# Mutating a minibinder against a DUF1795 domain-containing protein

The target was a DUF1795 domain-containing protein from Pseudomonadota.

Target sequence: MQNIGEGSLDIPGEWHNRTVNVFTAQGPGVPGLSVTVNRDRLPFQTTLNDYTQQQSHKLAQQLKGWELIDEVSLEVDGRAARQLEFSWETDDAGPVHQVLLCVADGQTLLNLAASFGGRMSEAQVAEAKRILHSFRFAAPEDAGSAASSAA

Starting binder: DEEEEDEDDEEAAAAGFSLYAFLIFSALFALGIIDVENATDPAEAVNIFIKFLRRNGGGEDEAELPLLEDAVRRLVEAFMQFPSEEERERRRR

All structures and effects described here were computed from models of the binding interface, and none was measured.

## 1. Ser18Arg + Glu60Arg

Binder Ser18, in helix 1, grazed target Asp40, while loop residue Glu60 hydrogen-bonded to target Gln62. The pair was predicted to stabilize the complex, and this mutant became the parent sequence.

Arg18 formed a salt bridge with Asp40, despite lying near target Arg41, and binder Glu11 paired with Arg41. Arg60 made no lasting contact, so the new charge pairs probably explained the gain.

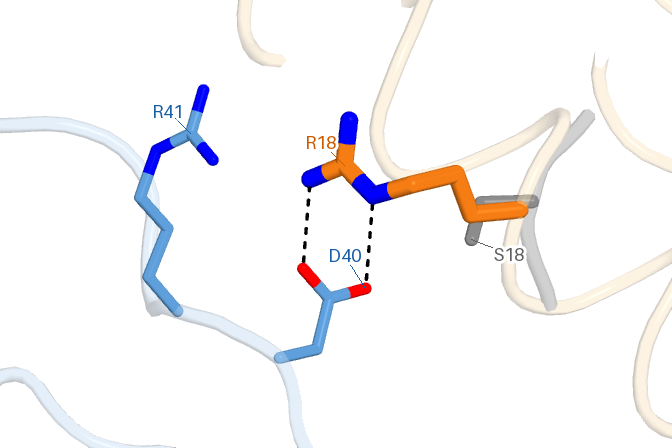
Ser18Arg beside target Asp40 and Arg41, with the old side chain gray, the new one orange and target residues blue. These views use one predicted model apiece and draw its polar contacts as dashes; a bond that most other predictions lack is treated as absent in the text.

## 2. Phe29Tyr + Gly32Arg + Glu37Asp

In the binder, Phe29 (helix 1) rested on target Val22, Gly32 (loop) skimmed target residues 29–31, and Glu37 (helix 2) met target Pro28. Predicted stability hardly moved, so the parent sequence stayed.

Tyr29 added target Thr24 and Arg32 hydrogen-bonded to the backbone of target Gly29. Binder Ala30, however, lost its backbone bond to target Gly32, perhaps cancelling those gains.

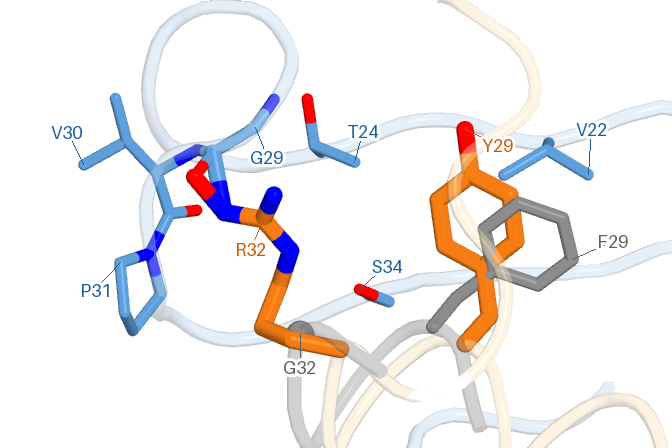
Gly32Arg and Phe29Tyr with target Val22, Thr24 and Gly29 through Pro31.

## 3. Ala13Asn + Tyr20Phe

On binder helix 1, Ala13 brushed target Lys58 and Tyr20 lay against target Leu59, Gln62 and Leu63. The mutations were predicted to be neutral and were not kept. Phe20 held the same partners, suggesting that the ring mattered more than its hydroxyl, and Asn13 remained peripheral.

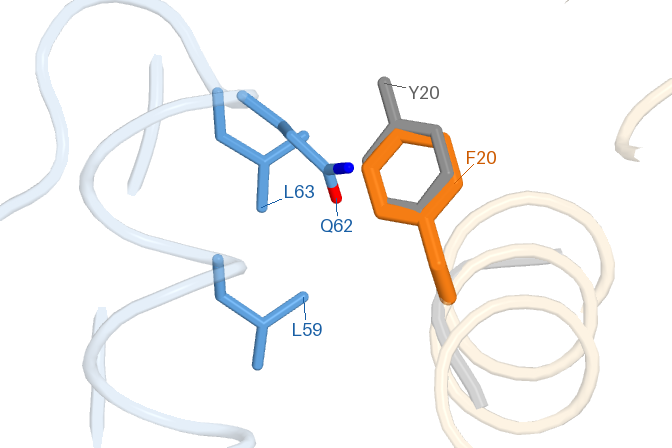
Tyr20Phe among target Leu59, Gln62 and Leu63.

## 4. Phe29His + Glu37Phe

Binder Phe29 contacted target Val22, and Glu37 contacted target Pro28. Replacing both left predicted stability about the same, and the parent sequence stood. His29 still reached Val22, whereas Phe37 found no steady partner, so the Pro28 contact seemed dispensable.

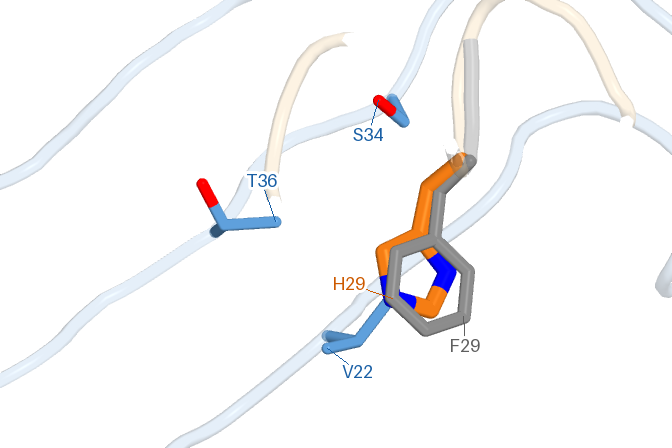
Phe29His near target Val22, Ser34 and Thr36.

## 5. Arg18Tyr + Leu23Ser + Ala30Ser

Along binder helix 1, Arg18 paired with target Asp40, Leu23 nestled among target Leu59, Phe86 and Leu100, and Ala30 sat against target Ser115 and Phe116. This combination was predicted to destabilize the complex and was dropped.

Tyr18 touched Asp40 without a salt bridge, and Ser23 kept only a backbone hydrogen bond to target Gln98. The lost charge pair and hydrophobic packing probably outweighed a new backbone bond between Ser30 and target Gly117.

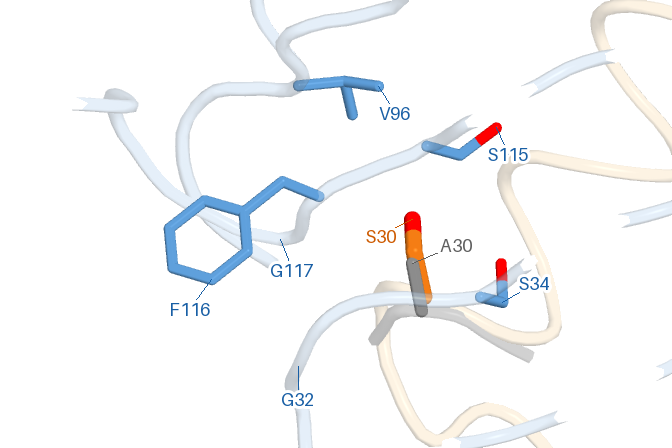
Ala30Ser with target Gly32, Ser115, Phe116 and Gly117.

## 6. Leu19Ile + Ser26Pro

Binder Leu19 leaned on target Gln55 and Leu100, and Ser26 hydrogen-bonded to target Thr36. The mutant was predicted to destabilize the complex severely and was discarded.

No reliable bound arrangement emerged, so there were no new contacts to read. Proline lacks a backbone amide hydrogen and could have distorted helix 1, although its effect was not separated from that of Ile19.

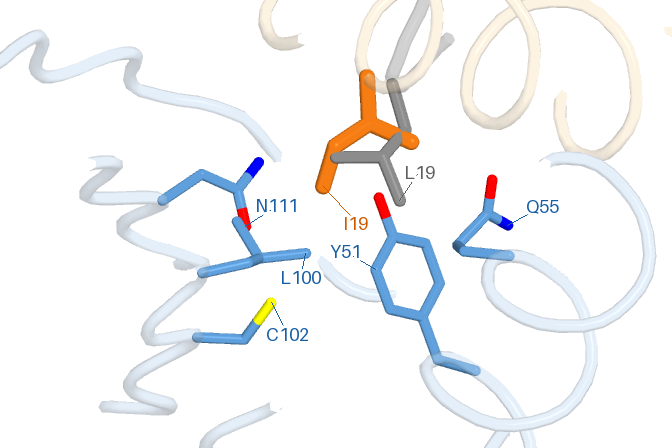
Leu19Ile shown with target Tyr51, Gln55, Leu100 and Asn111.

## 7. Gly16His + Phe29Gly + Arg55Lys

Binder Gly16 (helix 1) scarcely reached target Gln55, Phe29 covered target Val22, and Arg55 (helix 3) formed a salt bridge with target Asp92. Together the mutations were predicted to stabilize the complex, and all were carried forward.

His16 hydrogen-bonded to target Gln55 and Gln62 and lay against Lys58 and Leu59 on the same target helix. Lys55 preserved the salt bridge, while Gly29 gave up Val22. Filling the space at position 16 plausibly helped, though no mutant isolated it.

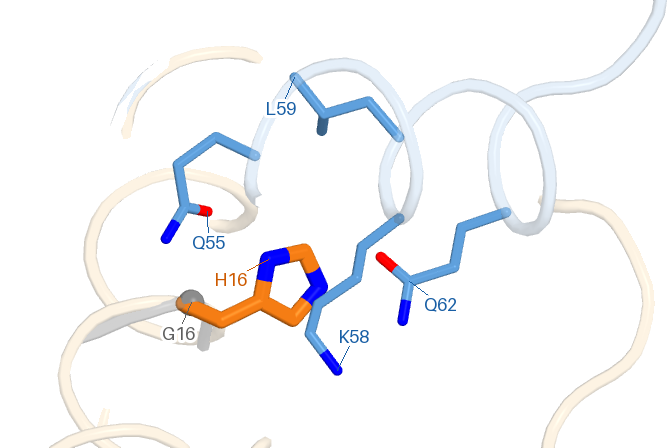
Gly16His facing target Gln55, Lys58, Leu59 and Gln62.

## 8. Phe17Tyr + Gly58Lys + Gln81Ile

Binder Phe17 (helix 1) and Gly58 (loop) made only glancing contact with target Gln62, and loop residue Gln81 had no steady partner. A stabilized complex was predicted, making this the new parent sequence.

Tyr17 hydrogen-bonded to Gln62. Binder Lys58 stretched along target Gln61 through Lys64 and bonded to the backbones of target Ala60 and Gln62. Ile81 stayed clear of the target, so the gain likely arose around the end of this target helix.

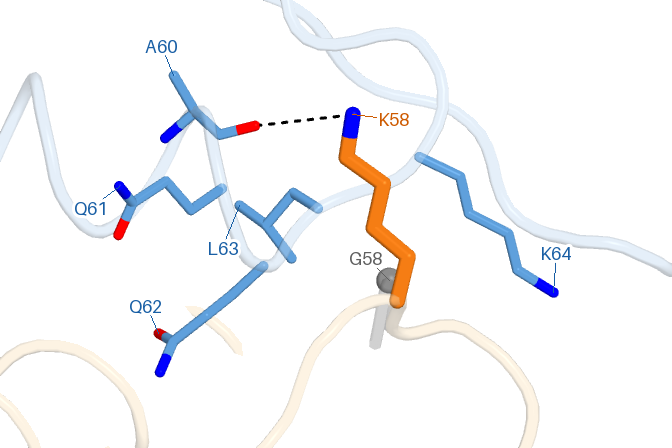
Gly58Lys alongside target Ala60 through Lys64.

## 9. Ile24Phe + Ala30Met + Phe79Tyr

Binder Ile24 (helix 1) touched target Trp88, Ala30 fitted against target Ser115 and Phe116, and Phe79 (helix 4) met target Val22. The changes were predicted to destabilize the complex and were left behind.

Phe24 and Tyr79 retained those partners, but Met30 shifted to Val22 and lost the backbone bond to target Gly32. Binder Leu31 also left target Ala93 and Val96. Methionine may have been too long for the space alanine occupied.

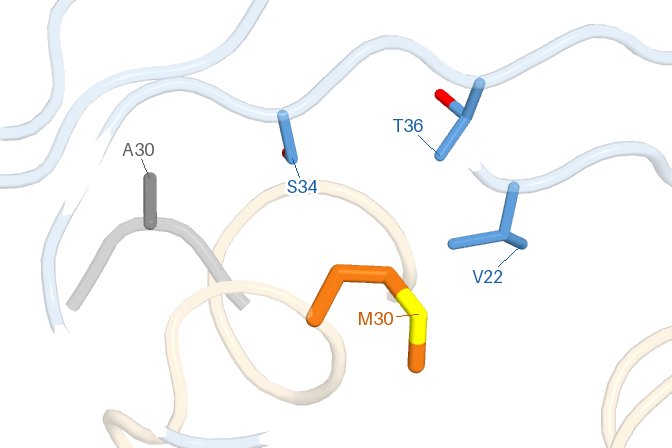
Ala30Met near target Val22, Ser34 and Thr36, with the old binder laid onto the new pose.

## 10. Gly57Asp

Gly57, in a binder loop, lightly touched target Gln62 and Lys64. Aspartate made no appreciable difference to predicted stability and was not adopted. It remained just as marginal, forming no salt bridge with Lys64, which may explain why its charge added little.

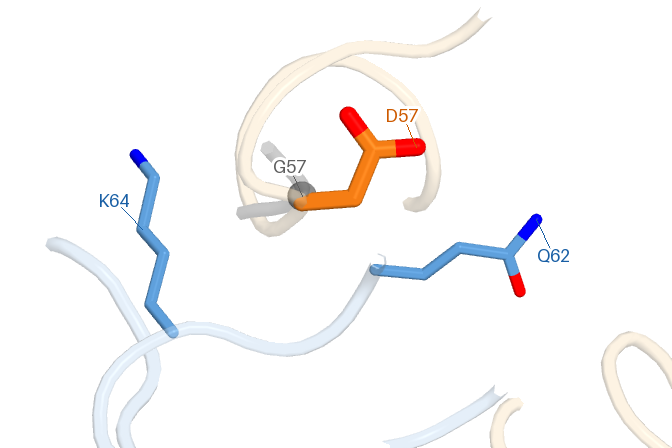
Gly57Asp near target Gln62 and Lys64.

## 11. Tyr20Leu + Ile24His + Leu31Tyr

On binder helix 1, Tyr20 covered target Leu59, Gln62 and Leu63, Ile24 met target Trp88, and Leu31 rested on target Ala93 and Val96. Strong destabilization was predicted, so the parent sequence was retained.

Leu20 reached only Leu63, and His24 set a more polar group against Trp88. Tyr31 bonded to the backbones of target Ala93 and Pro95 but left Val96. The new hydrogen bonds apparently could not replace the nonpolar fit.

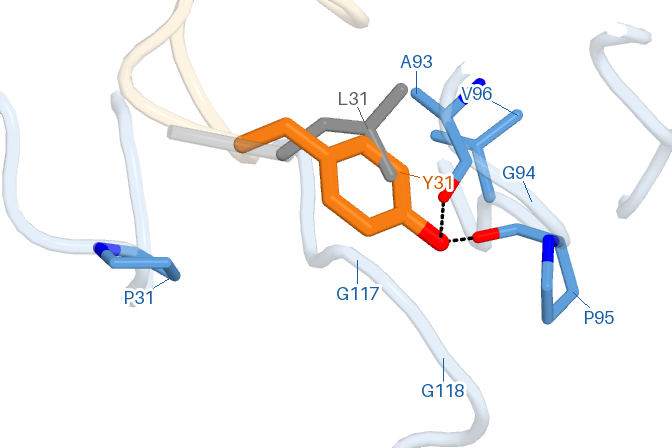
Leu31Tyr with target Ala93 through Val96 and Gly117.

## 12. Arg18Ala + Tyr20His

Binder Arg18 supplied the salt bridge to target Asp40, and Tyr20 lay over target Leu59, Gln62 and Leu63. This pair was predicted to destabilize the complex greatly and was rejected.

Ala18 hardly reached Asp40. His20 hydrogen-bonded to Gln62 but lost Leu63, and binder Glu11 let go of target Pro43 and Phe44. Both the missing charge and the smaller, more polar ring may have contributed.

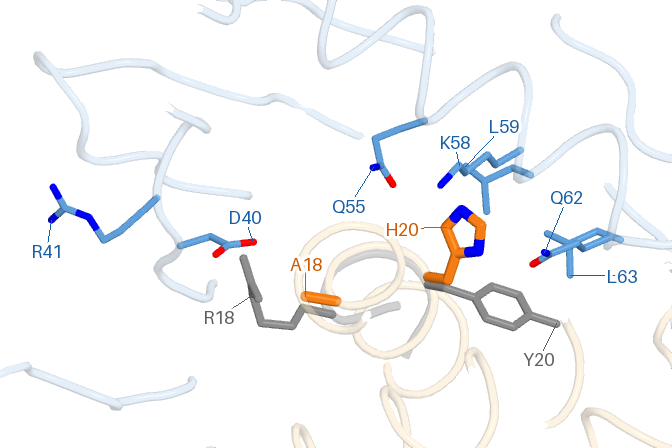
Tyr20His and Arg18Ala with target Asp40, Leu59, Gln62 and Leu63.

## 13. Ser26Asn

Binder Ser26 hydrogen-bonded to Thr36 on a target strand. With asparagine, the complex was predicted to be about as stable as before, and serine stayed.

Asn26 bonded to target Thr36, Gln98 and Ser115 and to the backbones of target Ser34 and Ala113. Burying an amide costs it its bonds to water, which may have offset this richer network.

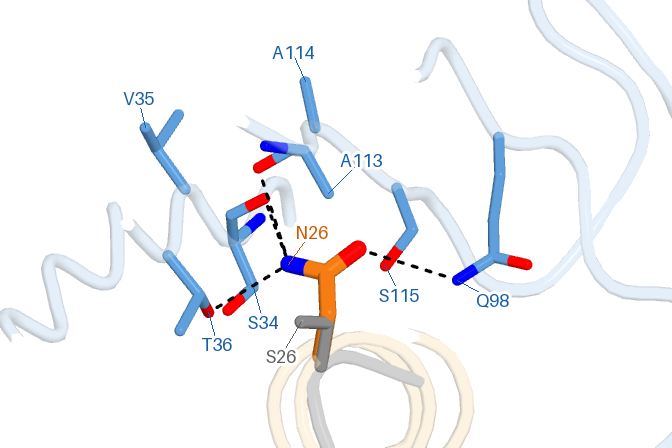
Ser26Asn among target Ser34, Thr36, Gln98, Ala113 and Ser115.

## 14. Ala13Thr + His16Phe + Leu23Lys

Binder Ala13 had no consistent contact, His16 bonded to target Gln55 and Gln62, and Leu23 sat among target Leu59, Phe86 and Leu100. The prediction was a sharply destabilized complex, and the mutant was set aside.

The binder could not be placed with confidence. A lysine charge in that hydrophobic patch was a likely cause, but phenylalanine also could not reproduce the side-chain hydrogen bonds of His16.

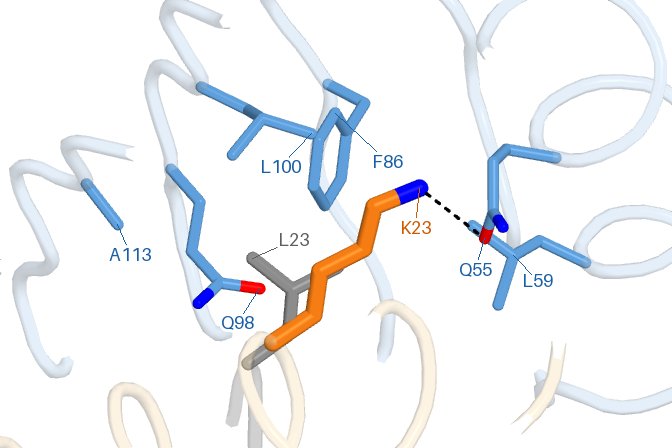
Leu23Lys shown with target Leu59, Phe86, Gln98 and Leu100.

## 15. Gly57Thr

Binder Gly57 still sat at the fringe of target Gln62 and Lys64. Threonine was predicted to stabilize the complex and entered the parent sequence.

Thr57 only brushed target Gln62, Leu63 and Lys64, and binder Lys58 lost its bond to target Ala60. The contacts did not explain the improvement.

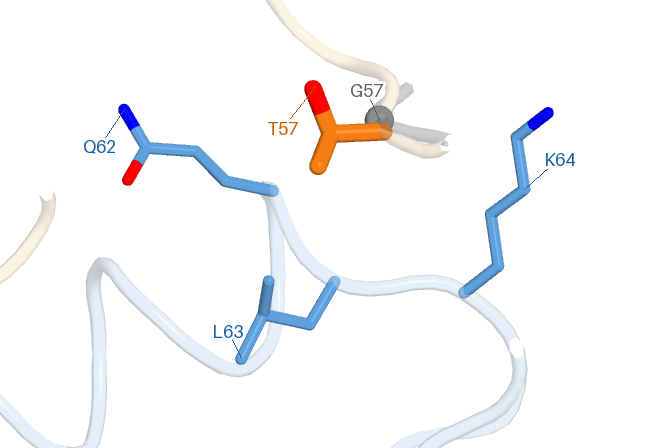
Gly57Thr beside target Gln62, Leu63 and Lys64.

## 16. Leu19Ile + Leu31Ala

Binder Leu19 contacted target Tyr51, Gln55, Leu100 and Asn111, while Leu31 contacted target Ala93 and Val96. The mutations were predicted to destabilize the complex, so both leucines stayed.

Ile19 lost Tyr51, and Ala31 fell short of both former partners. Reduced hydrophobic packing at either site could have been responsible. Since mutant 6 also carried Leu19Ile, its larger loss pointed toward Ser26Pro, although the parent sequences differed.

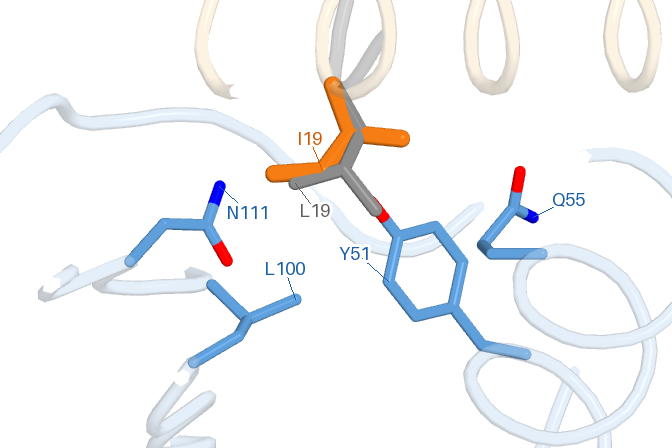
Leu19Ile among target Tyr51, Gln55, Leu100 and Asn111.

## What this target wants from a binder

Mutant 15 was the best design and was predicted to form a far more stable complex than the starting binder. It carried Gly16His + Phe17Tyr + Ser18Arg + Phe29Gly + Arg55Lys + Gly57Thr + Gly58Lys + Glu60Arg + Gln81Ile.

Final binder: DEEEEDEDDEEAAAAHYRLYAFLIFSALGALGIIDVENATDPAEAVNIFIKFLRKNTKGRDEAELPLLEDAVRRLVEAFMIFPSEEERERRRR

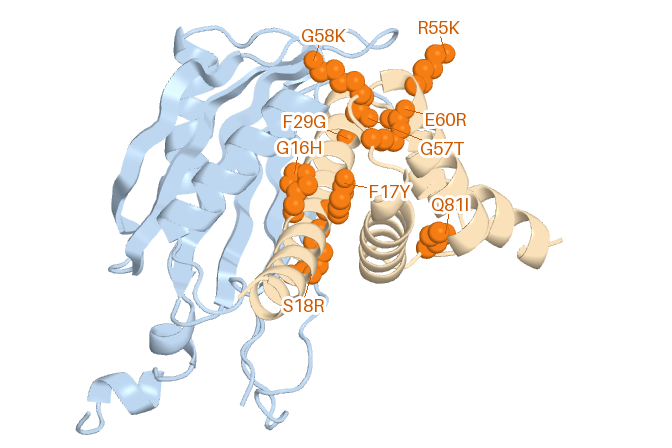
The final complex, with the target pale blue, the binder pale orange and side chains that differ from the start as orange spheres.

The predictions favored a hydrophobic face on binder helix 1, built from Leu19, Leu23, Ile24 and Leu31, with tyrosine or phenylalanine at 20 and a small alanine at 30. Binder Phe22 and Phe25 also lay against the target's strands but were never varied. Position 26 accepted serine or asparagine, and position 29 did not need its ring.

Around that face, the favored designs had polar partners for the target: Arg18 for target Asp40, a positive residue at 55 for target Asp92, and His16, Tyr17 and Lys58 around target Gln62. Threonine at binder position 57 was the only gain traced to a single mutation.

The predictions disfavored combinations that put polar or charged residues at binder position 23, proline at 26 or a long side chain at 30. The same held for those that replaced the leucines at 19 and 31, shrank residue 20 or removed the charge at 18. Extra hydrogen bonds alone did not guarantee a predicted gain, especially when hydrophobic packing was lost alongside them.